Student: The target is a DUF4440 domain-containing protein from Alphaproteobacteria: MNNHDAKELLRVYEQYMACFLANDMDGINSLVTFPITYIADGQAKQLYSFPITPKEMMESKAWDTTIDVQTHVHGVNSSKGHIVSSGTRIRKDQSIIEKYTAFYAFTKTNNCWKMFAISDVILDLQVS

The starting nanobody, numbered sequentially along its chain, is: QVQLVETGGGSVQAGDSLTLSCAASERTDERMEVGWYRQVPGKEREPVAALYESVGYINYADSVEGRFTISRDNAKNTMYLRMSSLKPEDTAVYYCAAFVFEDEYTLYNYWGQGTQVTVSS

Co-folded model of the target and the binder:
Amino acid sequence: MNNHDAKELLRVYEQYMACFLANDMDGINSLVTFPITYIADGQAKQLYSFPITPKEMMESKAWDTTIDVQTHVHGVNSSKGHIVSSGTRIRKDQSIIEKYTAFYAFTKTNNCWKMFAISDVILDLQVS
Amino acid sequence: QVQLVETGGGSVQAGDSLTLSCAASERTDERMEVGWYRQVPGKEREPVAALYESVGYINYADSVEGRFTISRDNAKNTMYLRMSSLKPEDTAVYYCAAFVFEDEYTLYNYWGQGTQVTVSS
């Protein structure tokens, strides 16, 4: 894999995640090519707004923040890249809402990386 | 594994200044991109300031712009939030969060444990 392209792509993902943690939808939208393809529950939908928002997560799941985030590049070249990221969503009392893994596809257009597809999986919690 | 430690919190009076520090437990080969957040118990965690040095961008919440300054001391591997003209409304637990490269293909996000800032009128 190309180390320069991988680092560049991870910096874009870092910006996306920082915007998400800060509830900055303008920041998130600036990193996305619309329509974005959202793949969930056996369906693929083209959406004109970002499908996973911090506001909805706060309201529907009592989300406080995301911890233990690990992000990996699984393929990249000068025009396209794939990222998988995992994390743990927690409430204000630090109890676990859910753990997830998400796949992201990015394309480089006009020398800018933009997300154009996302597919997430909510993982089953395990008793240790 | 990297741990982030906030220091510099405390009790001060309105109008005073205070500087918070965020230090990583381990050195990294890549610079960290750091954000500061704050939370009043029972309320939403809110962004305060972020330093996105890789894109040359510094971002401040409207409520702190002109009063707070985020900065870095690379020699000490430490990030700072200088807070001036403090108001009672700035009372909160302050957290730092950082993104750290493990290698060229792997990025981790870490949170600090938080430091209390209390501003009396």

Tutor: All the structures and binding outcomes here are computational predictions, and none comes from an assay.

Student: What happens with Glu104Tyr and Tyr108Leu, both in the binder's CDR3?

Tutor: Predicted binding is much weaker, so the starting design remains our reference for comparison. In it, Glu104 lies against the target's Asn3 and Lys7, and Tyr108 against the target's Gln70. The variant has no reliable placement, so its contacts are unknown. Removing an acid beside a lysine may be costly, but either substitution could be responsible.

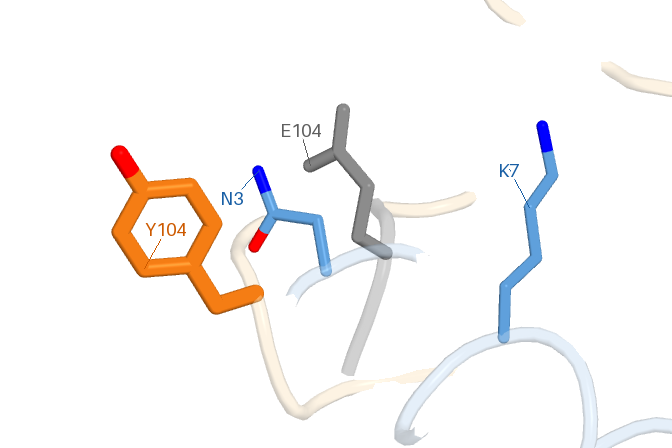
Glu104Tyr near Asn3 and Lys7, with the old side chain gray, the new one orange and target residues blue. Each close-up shows one of several predicted models, with close polar atoms joined by dashes; the text goes by what most predictions agree on, which may be fewer bonds.

Student: What about Met32Gly alone, in CDR1?

Tutor: Computed binding goes down sharply, and the nanobody's position becomes uncertain. Met32 has no consistent contact with the target, so contacts don't explain this result.

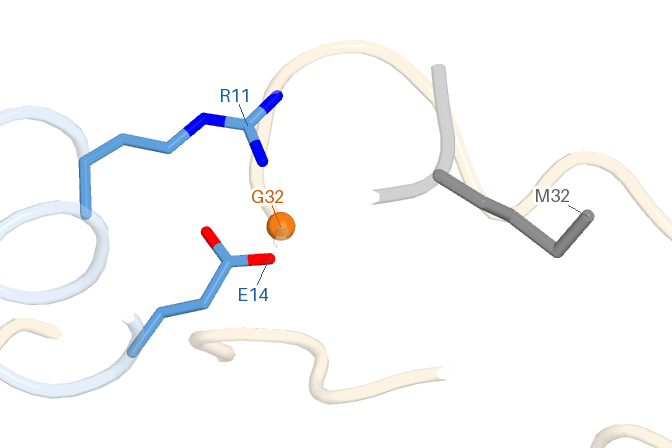
Met32Gly laid onto the reference pose, with the target's Arg11 and Glu14.

Student: And Val34Met in CDR1 with Tyr108Arg?

Tutor: That design ranks far worse. Val34 makes no lasting target contact, while Tyr108 rests on the target's Gln70. A longer side chain at 34 might disturb the nanobody's own core, but there is no dependable pose, and this pair cannot separate the two effects.

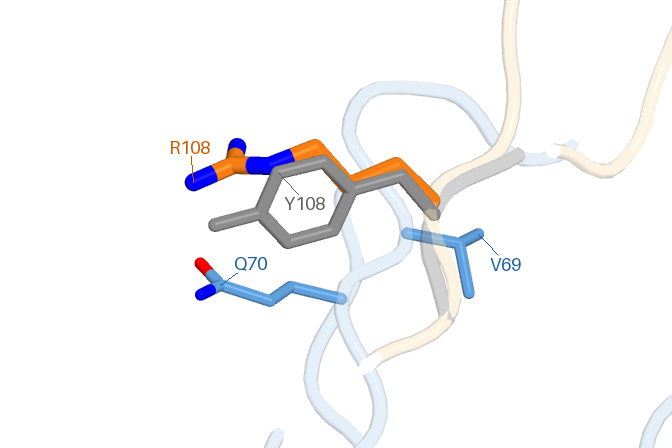
Tyr108Arg near the target's Val69 and Gln70.

Student: How do Tyr105Ser and Tyr108Phe fare?

Tutor: They are predicted to be very harmful, leaving no clear binding mode. The binder's Tyr105 touches the target's Met1, Asn3, Ala6 and Val73. It hydrogen-bonds to Asn3 and the Met1 backbone, and its own backbone pairs with Val73. Serine is probably too small to cover that patch, though the hydroxyl lost at 108 may also matter.

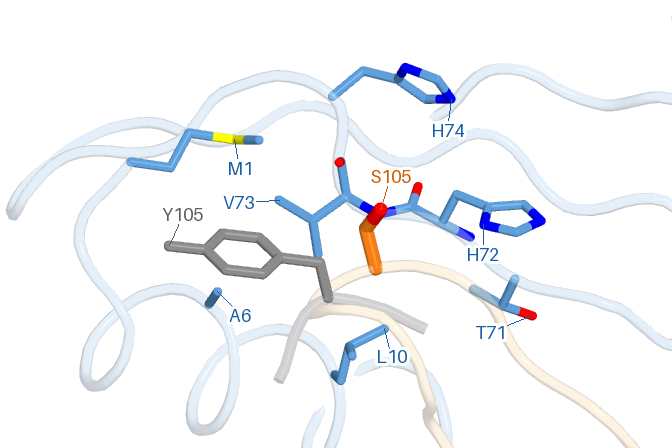
Tyr105Ser laid onto the reference pose, with target residues including Met1, Ala6 and Val73.

Student: What does Glu104Asp do together with Tyr108Arg?

Tutor: Predicted affinity is higher, and this design becomes the reference. Asp104 keeps glutamate's contacts with the target's Asn3 and Lys7, adding a hydrogen bond to the first and a salt bridge to the second. Arg108 hydrogen-bonds to the target's Gln70, which tyrosine only leaned on. The shorter acid may position its charge better, and arginine is a good hydrogen-bond donor, but neither can take sole credit.

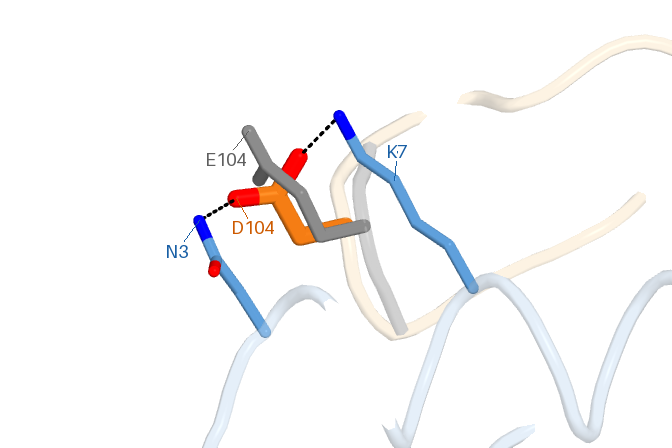
Glu104Asp beside the target's Asn3 and Lys7.

Student: From that reference, what about Phe99Leu and Leu107Ile in CDR3?

Tutor: Computed binding drops steeply, with no trustworthy pose. Phe99 covers the target's Glu14 and Met17. Leu107 sits against Leu10 and Glu14 on the same target helix, while its backbone bonds to Thr71 on a strand. Both replacements are hydrophobic, so shape may be the issue: leucine lacks the flat ring, and isoleucine branches closer to the backbone.

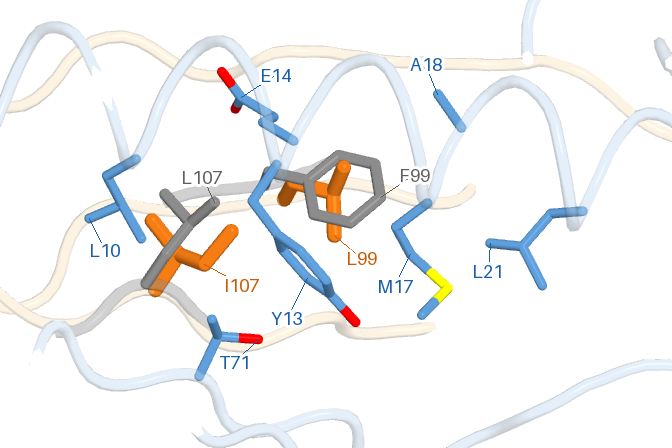
Phe99Leu and Leu107Ile, with target residues including Leu10, Glu14, Met17 and Thr71.

Student: And Val55Ile in CDR2 with Tyr105Trp?

Tutor: The pair ranks much worse and cannot be placed with confidence. Val55 contacts the target's Arg11 and Gln15, and Tyr105 nestles against its Met1, Asn3 and Ala6. Both substitutions add bulk, and tryptophan cannot reproduce the geometry of tyrosine's hydrogen bond to Met1. Either change might spoil the fit.

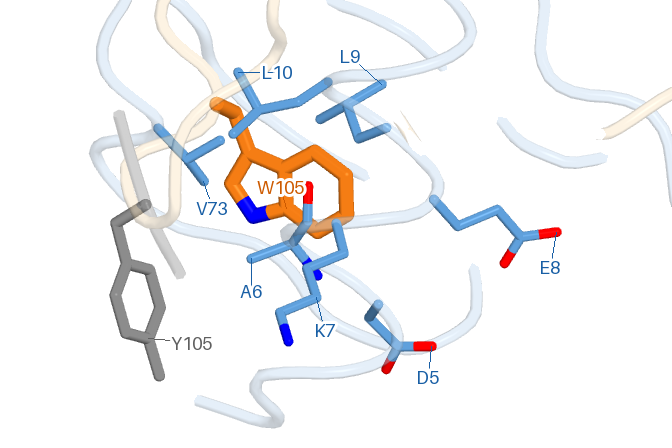
Tyr105Trp laid onto the reference pose, with target residues including Ala6, Lys7, Leu10 and Val73.

Student: Suppose Asn59Trp, also in CDR2, comes with Tyr105Ile?

Tutor: Predicted affinity is far lower, and the pose is unresolved. Asn59 only grazes the target's Asp24, so little contact is at stake there, although tryptophan needs much more room. Isoleucine at 105 gives up both the ring and the hydroxyl used at the target's N-terminus. That is a plausible cost, but it isn't isolated.

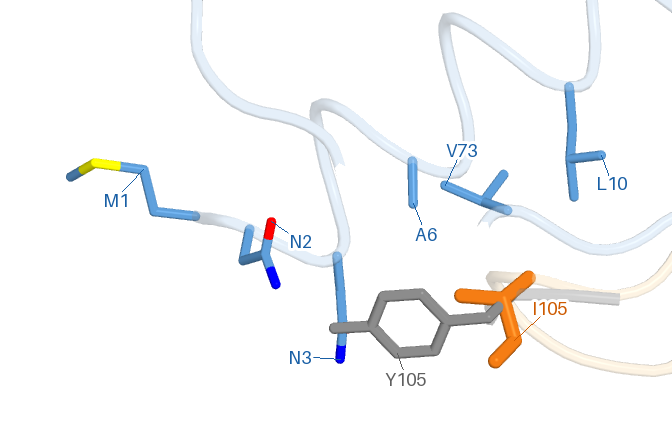
Tyr105Ile, with target residues including Met1, Asn3, Ala6 and Val73.

Student: What does Leu107Phe do by itself?

Tutor: It is predicted to be harmful. Phenylalanine keeps leucine's contacts with the target's Leu10 and Glu14 and the backbone bond to Thr71, and it also reaches Tyr13. Yet the binder's Glu30 and Asp104 lose their salt bridges to the target's Lys7, and Phe101 loses touch with that lysine. The larger ring seems to shift the interface, costing more than the added contacts return.

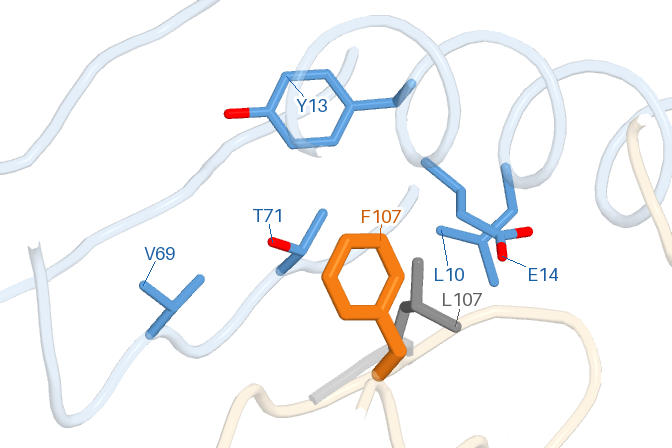
Leu107Phe among the target's Leu10, Tyr13, Glu14, Val69 and Thr71.

Student: How about Ser54Gln and Tyr57Leu in CDR2?

Tutor: Computed binding goes down a long way, and no convincing complex emerges. Ser54 hydrogen-bonds to the target's Arg11, while Tyr57 lies on its Cys19 and hydrogen-bonds to its Asp24. Leucine's side chain cannot make that bond, and glutamine may be too long to stand in for serine.

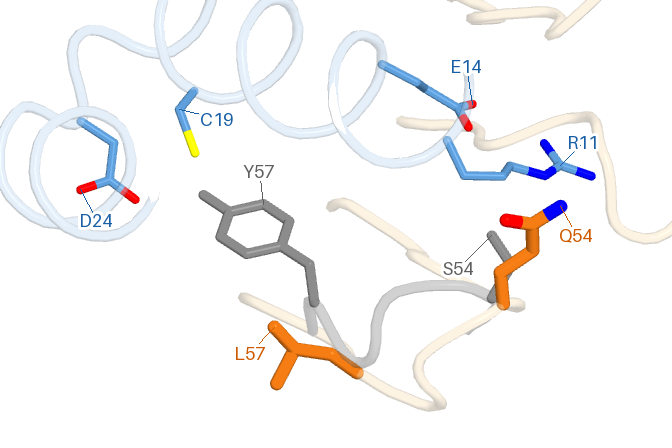
Ser54Gln and Tyr57Leu laid onto the reference pose, with the target's Arg11, Glu14, Cys19 and Asp24.

Student: What is the effect of Phe101Glu in CDR3?

Tutor: Predicted binding is far weaker, with the nanobody's placement in doubt. Phe101 lies across the target's Lys7, Leu10 and Arg11. An acid might seem suited to those basic residues, but their long hydrocarbon stems and the leucine form a greasy surface. That probably favors a ring over a charge that prefers water.

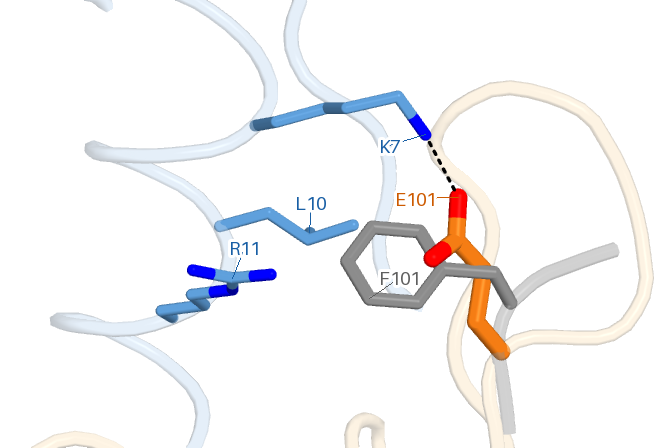
Phe101Glu near the target's Lys7, Leu10 and Arg11.

Student: And Thr106His, further along that loop?

Tutor: It ranks far worse. Threonine touches the target's Gln70 and His72 and hydrogen-bonds to His72; histidine still touches His72 but loses the rest. The neighboring binder residue, Tyr105, also lets go of the target's Met1. A new salt bridge from the binder's Glu33 to the target's Arg11 appears, but doesn't compensate. A small hydroxyl side chain seems to fit better here.

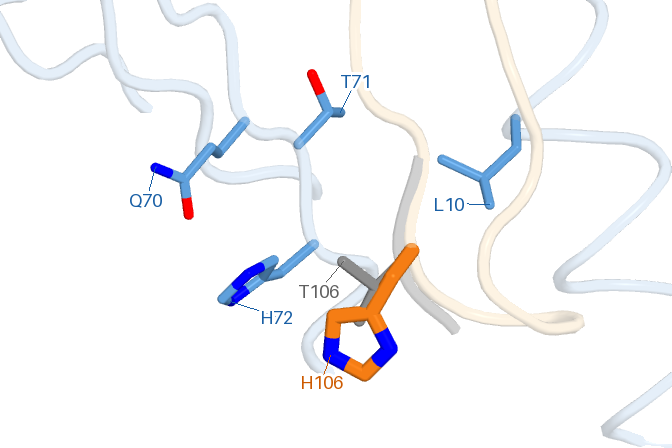
Thr106His beside the target's Leu10, Gln70, Thr71 and His72.

Student: What comes of Tyr52Asn in CDR2 with Asp104Asn?

Tutor: Predicted affinity falls greatly, and the model settles on no reliable pose. Tyr52 rests on the target's Glu14 and Ala18, and asparagine offers less surface. At 104, asparagine keeps aspartate's size but cannot form its salt bridge with the target's Lys7. The lost charge is a reasonable suspect, though the two changes are confounded.

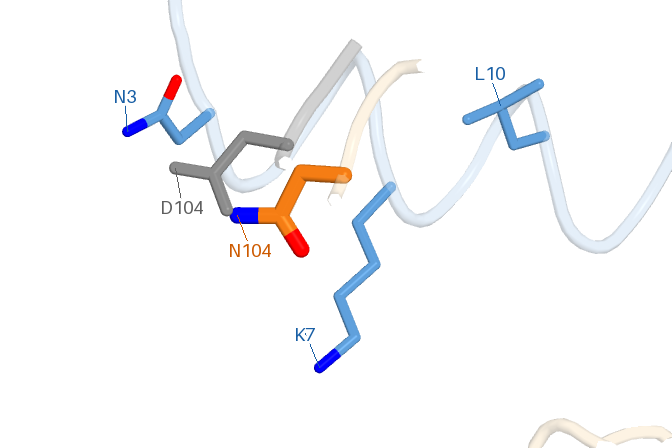
Asp104Asn near the target's Asn3, Lys7 and Leu10.

Student: What about Tyr105Ala with Arg108Thr?

Tutor: Computed binding goes down. Ala105 keeps the backbone bond to the target's Val73 but gives up tyrosine's contacts with Met1, Asn3 and Ala6. Thr108 only brushes the target's Val69 and Gln70, without arginine's hydrogen bond. The pose survives, so the ring at 105 isn't essential for placement, though the lost side-chain contacts probably add to predicted affinity.

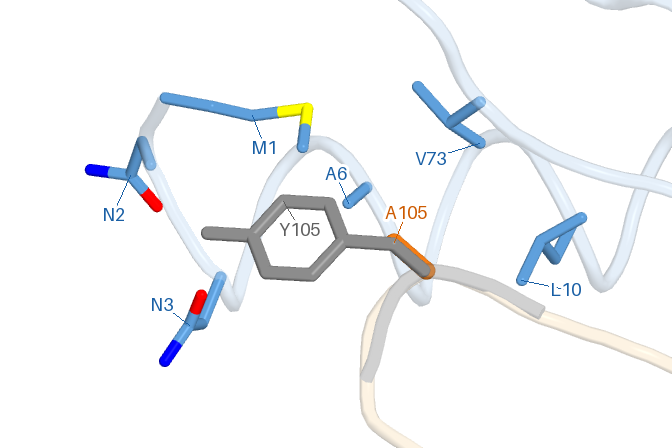
Tyr105Ala, with target residues including Met1, Asn3, Ala6 and Val73.

Student: How does Asn109Leu, at the end of CDR3, compare?

Tutor: Predicted binding is stronger, making this the new reference. Leucine retains asparagine's contact and backbone hydrogen bond with the target's Val69, and also reaches the target's Leu21. A nonpolar side chain between those hydrophobic residues likely suits the spot better than an amide. As the only substitution, it gets the credit.

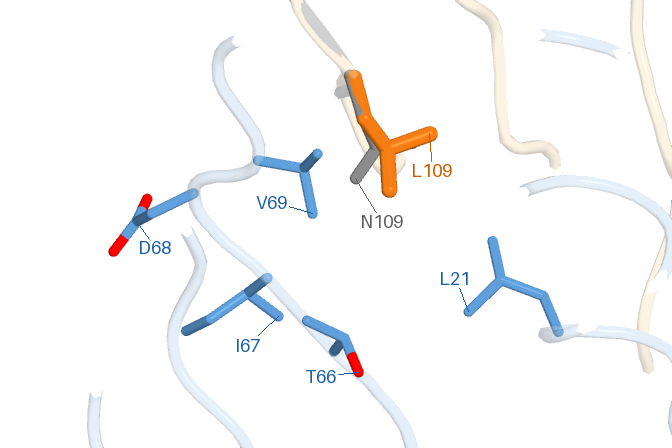
Asn109Leu, with target residues including Leu21, Ile67 and Val69.

Student: And Phe101Trp with Arg108Asn on top of that?

Tutor: The design ranks worse. Tryptophan covers the same target residues as phenylalanine: Lys7, Leu10 and Arg11. Asn108 still touches the target's Gln70 but lacks arginine's hydrogen bond. In CDR1, Glu30 loses its salt bridge to the target's Lys7, and Arg31 its backbone bond to the target's Arg11. The bigger ring may nudge that loop aside, or the shorter side chain at 108 may be the cost.

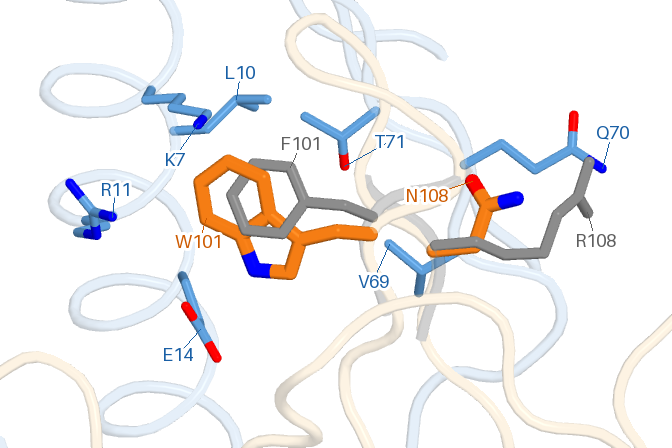
Phe101Trp and Arg108Asn, with target residues including Lys7, Leu10, Arg11 and Gln70.

Student: What happens when Met32Gly is paired with Tyr52Asp?

Tutor: Computed binding goes up, and both substitutions carry into the reference. Gly32 just skims the target's Glu14. Asp52 gives up tyrosine's contacts with the target's Glu14 and Ala18 and puts a like charge near Glu14, so local contacts don't explain the gain.

Elsewhere, the binder's Glu33 no longer crowds that same acid, Phe101 reaches it, Ser54 hydrogen-bonds to the target's Arg11, and Gln39 meets the target's Lys92, although CDR1 loses some contacts. The smaller side chains may let the loops resettle. Met32Gly alone is predicted to be very harmful in the starting design, so its effect appears to depend on context.

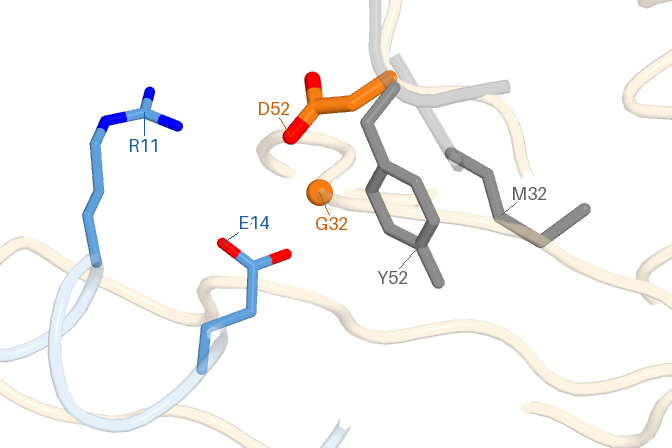
Met32Gly and Tyr52Asp near the target's Arg11 and Glu14, with the old binder laid onto the new pose.

Student: What about Glu33Phe in CDR1 with Glu102Ser in CDR3?

Tutor: Predicted affinity is lower. Phe33 keeps the backbone hydrogen bond to the target's Glu14 and adds contact with Glu14 and Ala18, while neither residue at 102 engages the target steadily. The binder's Asp29 gains a salt bridge to the target's Arg11 but comes close to the like-charged Glu14. Meanwhile, the binder's Glu30 loses its bridge to the target's Lys7, and Phe99 loses contact with Ala18. That rearrangement may outweigh what the ring adds.

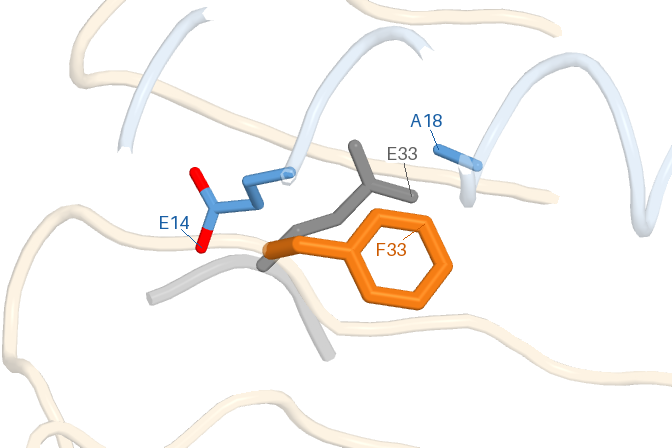
Glu33Phe beside the target's Glu14 and Ala18.

Student: Which design is best overall?

Tutor: The one carrying Met32Gly, Tyr52Asp, Glu104Asp, Tyr108Arg and Asn109Leu. It ranks far better than the start, and its interface is predicted with confidence. Its sequence is: QVQLVETGGGSVQAGDSLTLSCAASERTDERGEVGWYRQVPGKEREPVAALDESVGYINYADSVEGRFTISRDNAKNTMYLRMSSLKPEDTAVYYCAAFVFEDDYTLRLYWGQGTQVTVSS

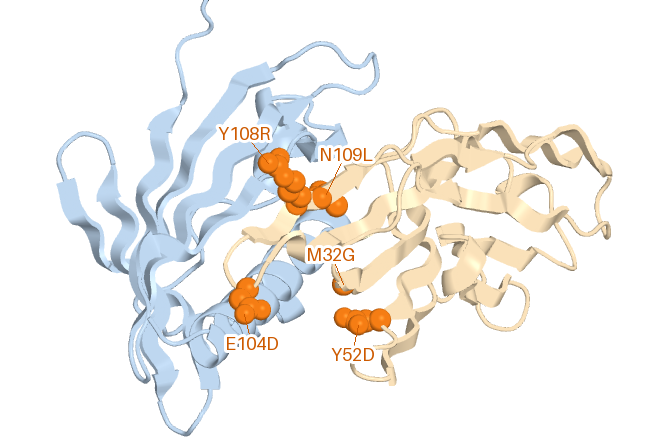
The final complex, with the target pale blue, the binder pale orange and the side chains that differ from the start as orange spheres.

Student: So what does this target want from a binder?

Tutor: The predictions favor a CDR3 whose backbone, at 105, 107 and 109, pairs with the target's strand at Val73, Thr71 and Val69, while hydrophobic side chains cover the adjacent helix. That means phenylalanine at 101, leucine at 107 and 109, and probably phenylalanine at 99 and tyrosine at 105.

For polar contacts, they favor acids at binder positions 30 and 104 facing the target's Lys7, threonine at 106 for its His72, and a long donor such as arginine at 108 for its Gln70. The framework contributes throughout: Tyr37 and Trp111 meet the target's Leu21, and Arg45 pairs with its Asp64.

They argue against an acid at 101, rings at 106 or 107, and added bulk that comes at the expense of the Lys7 salt bridges. The small residues at 32 and 52 are supported only as a pair, in this background.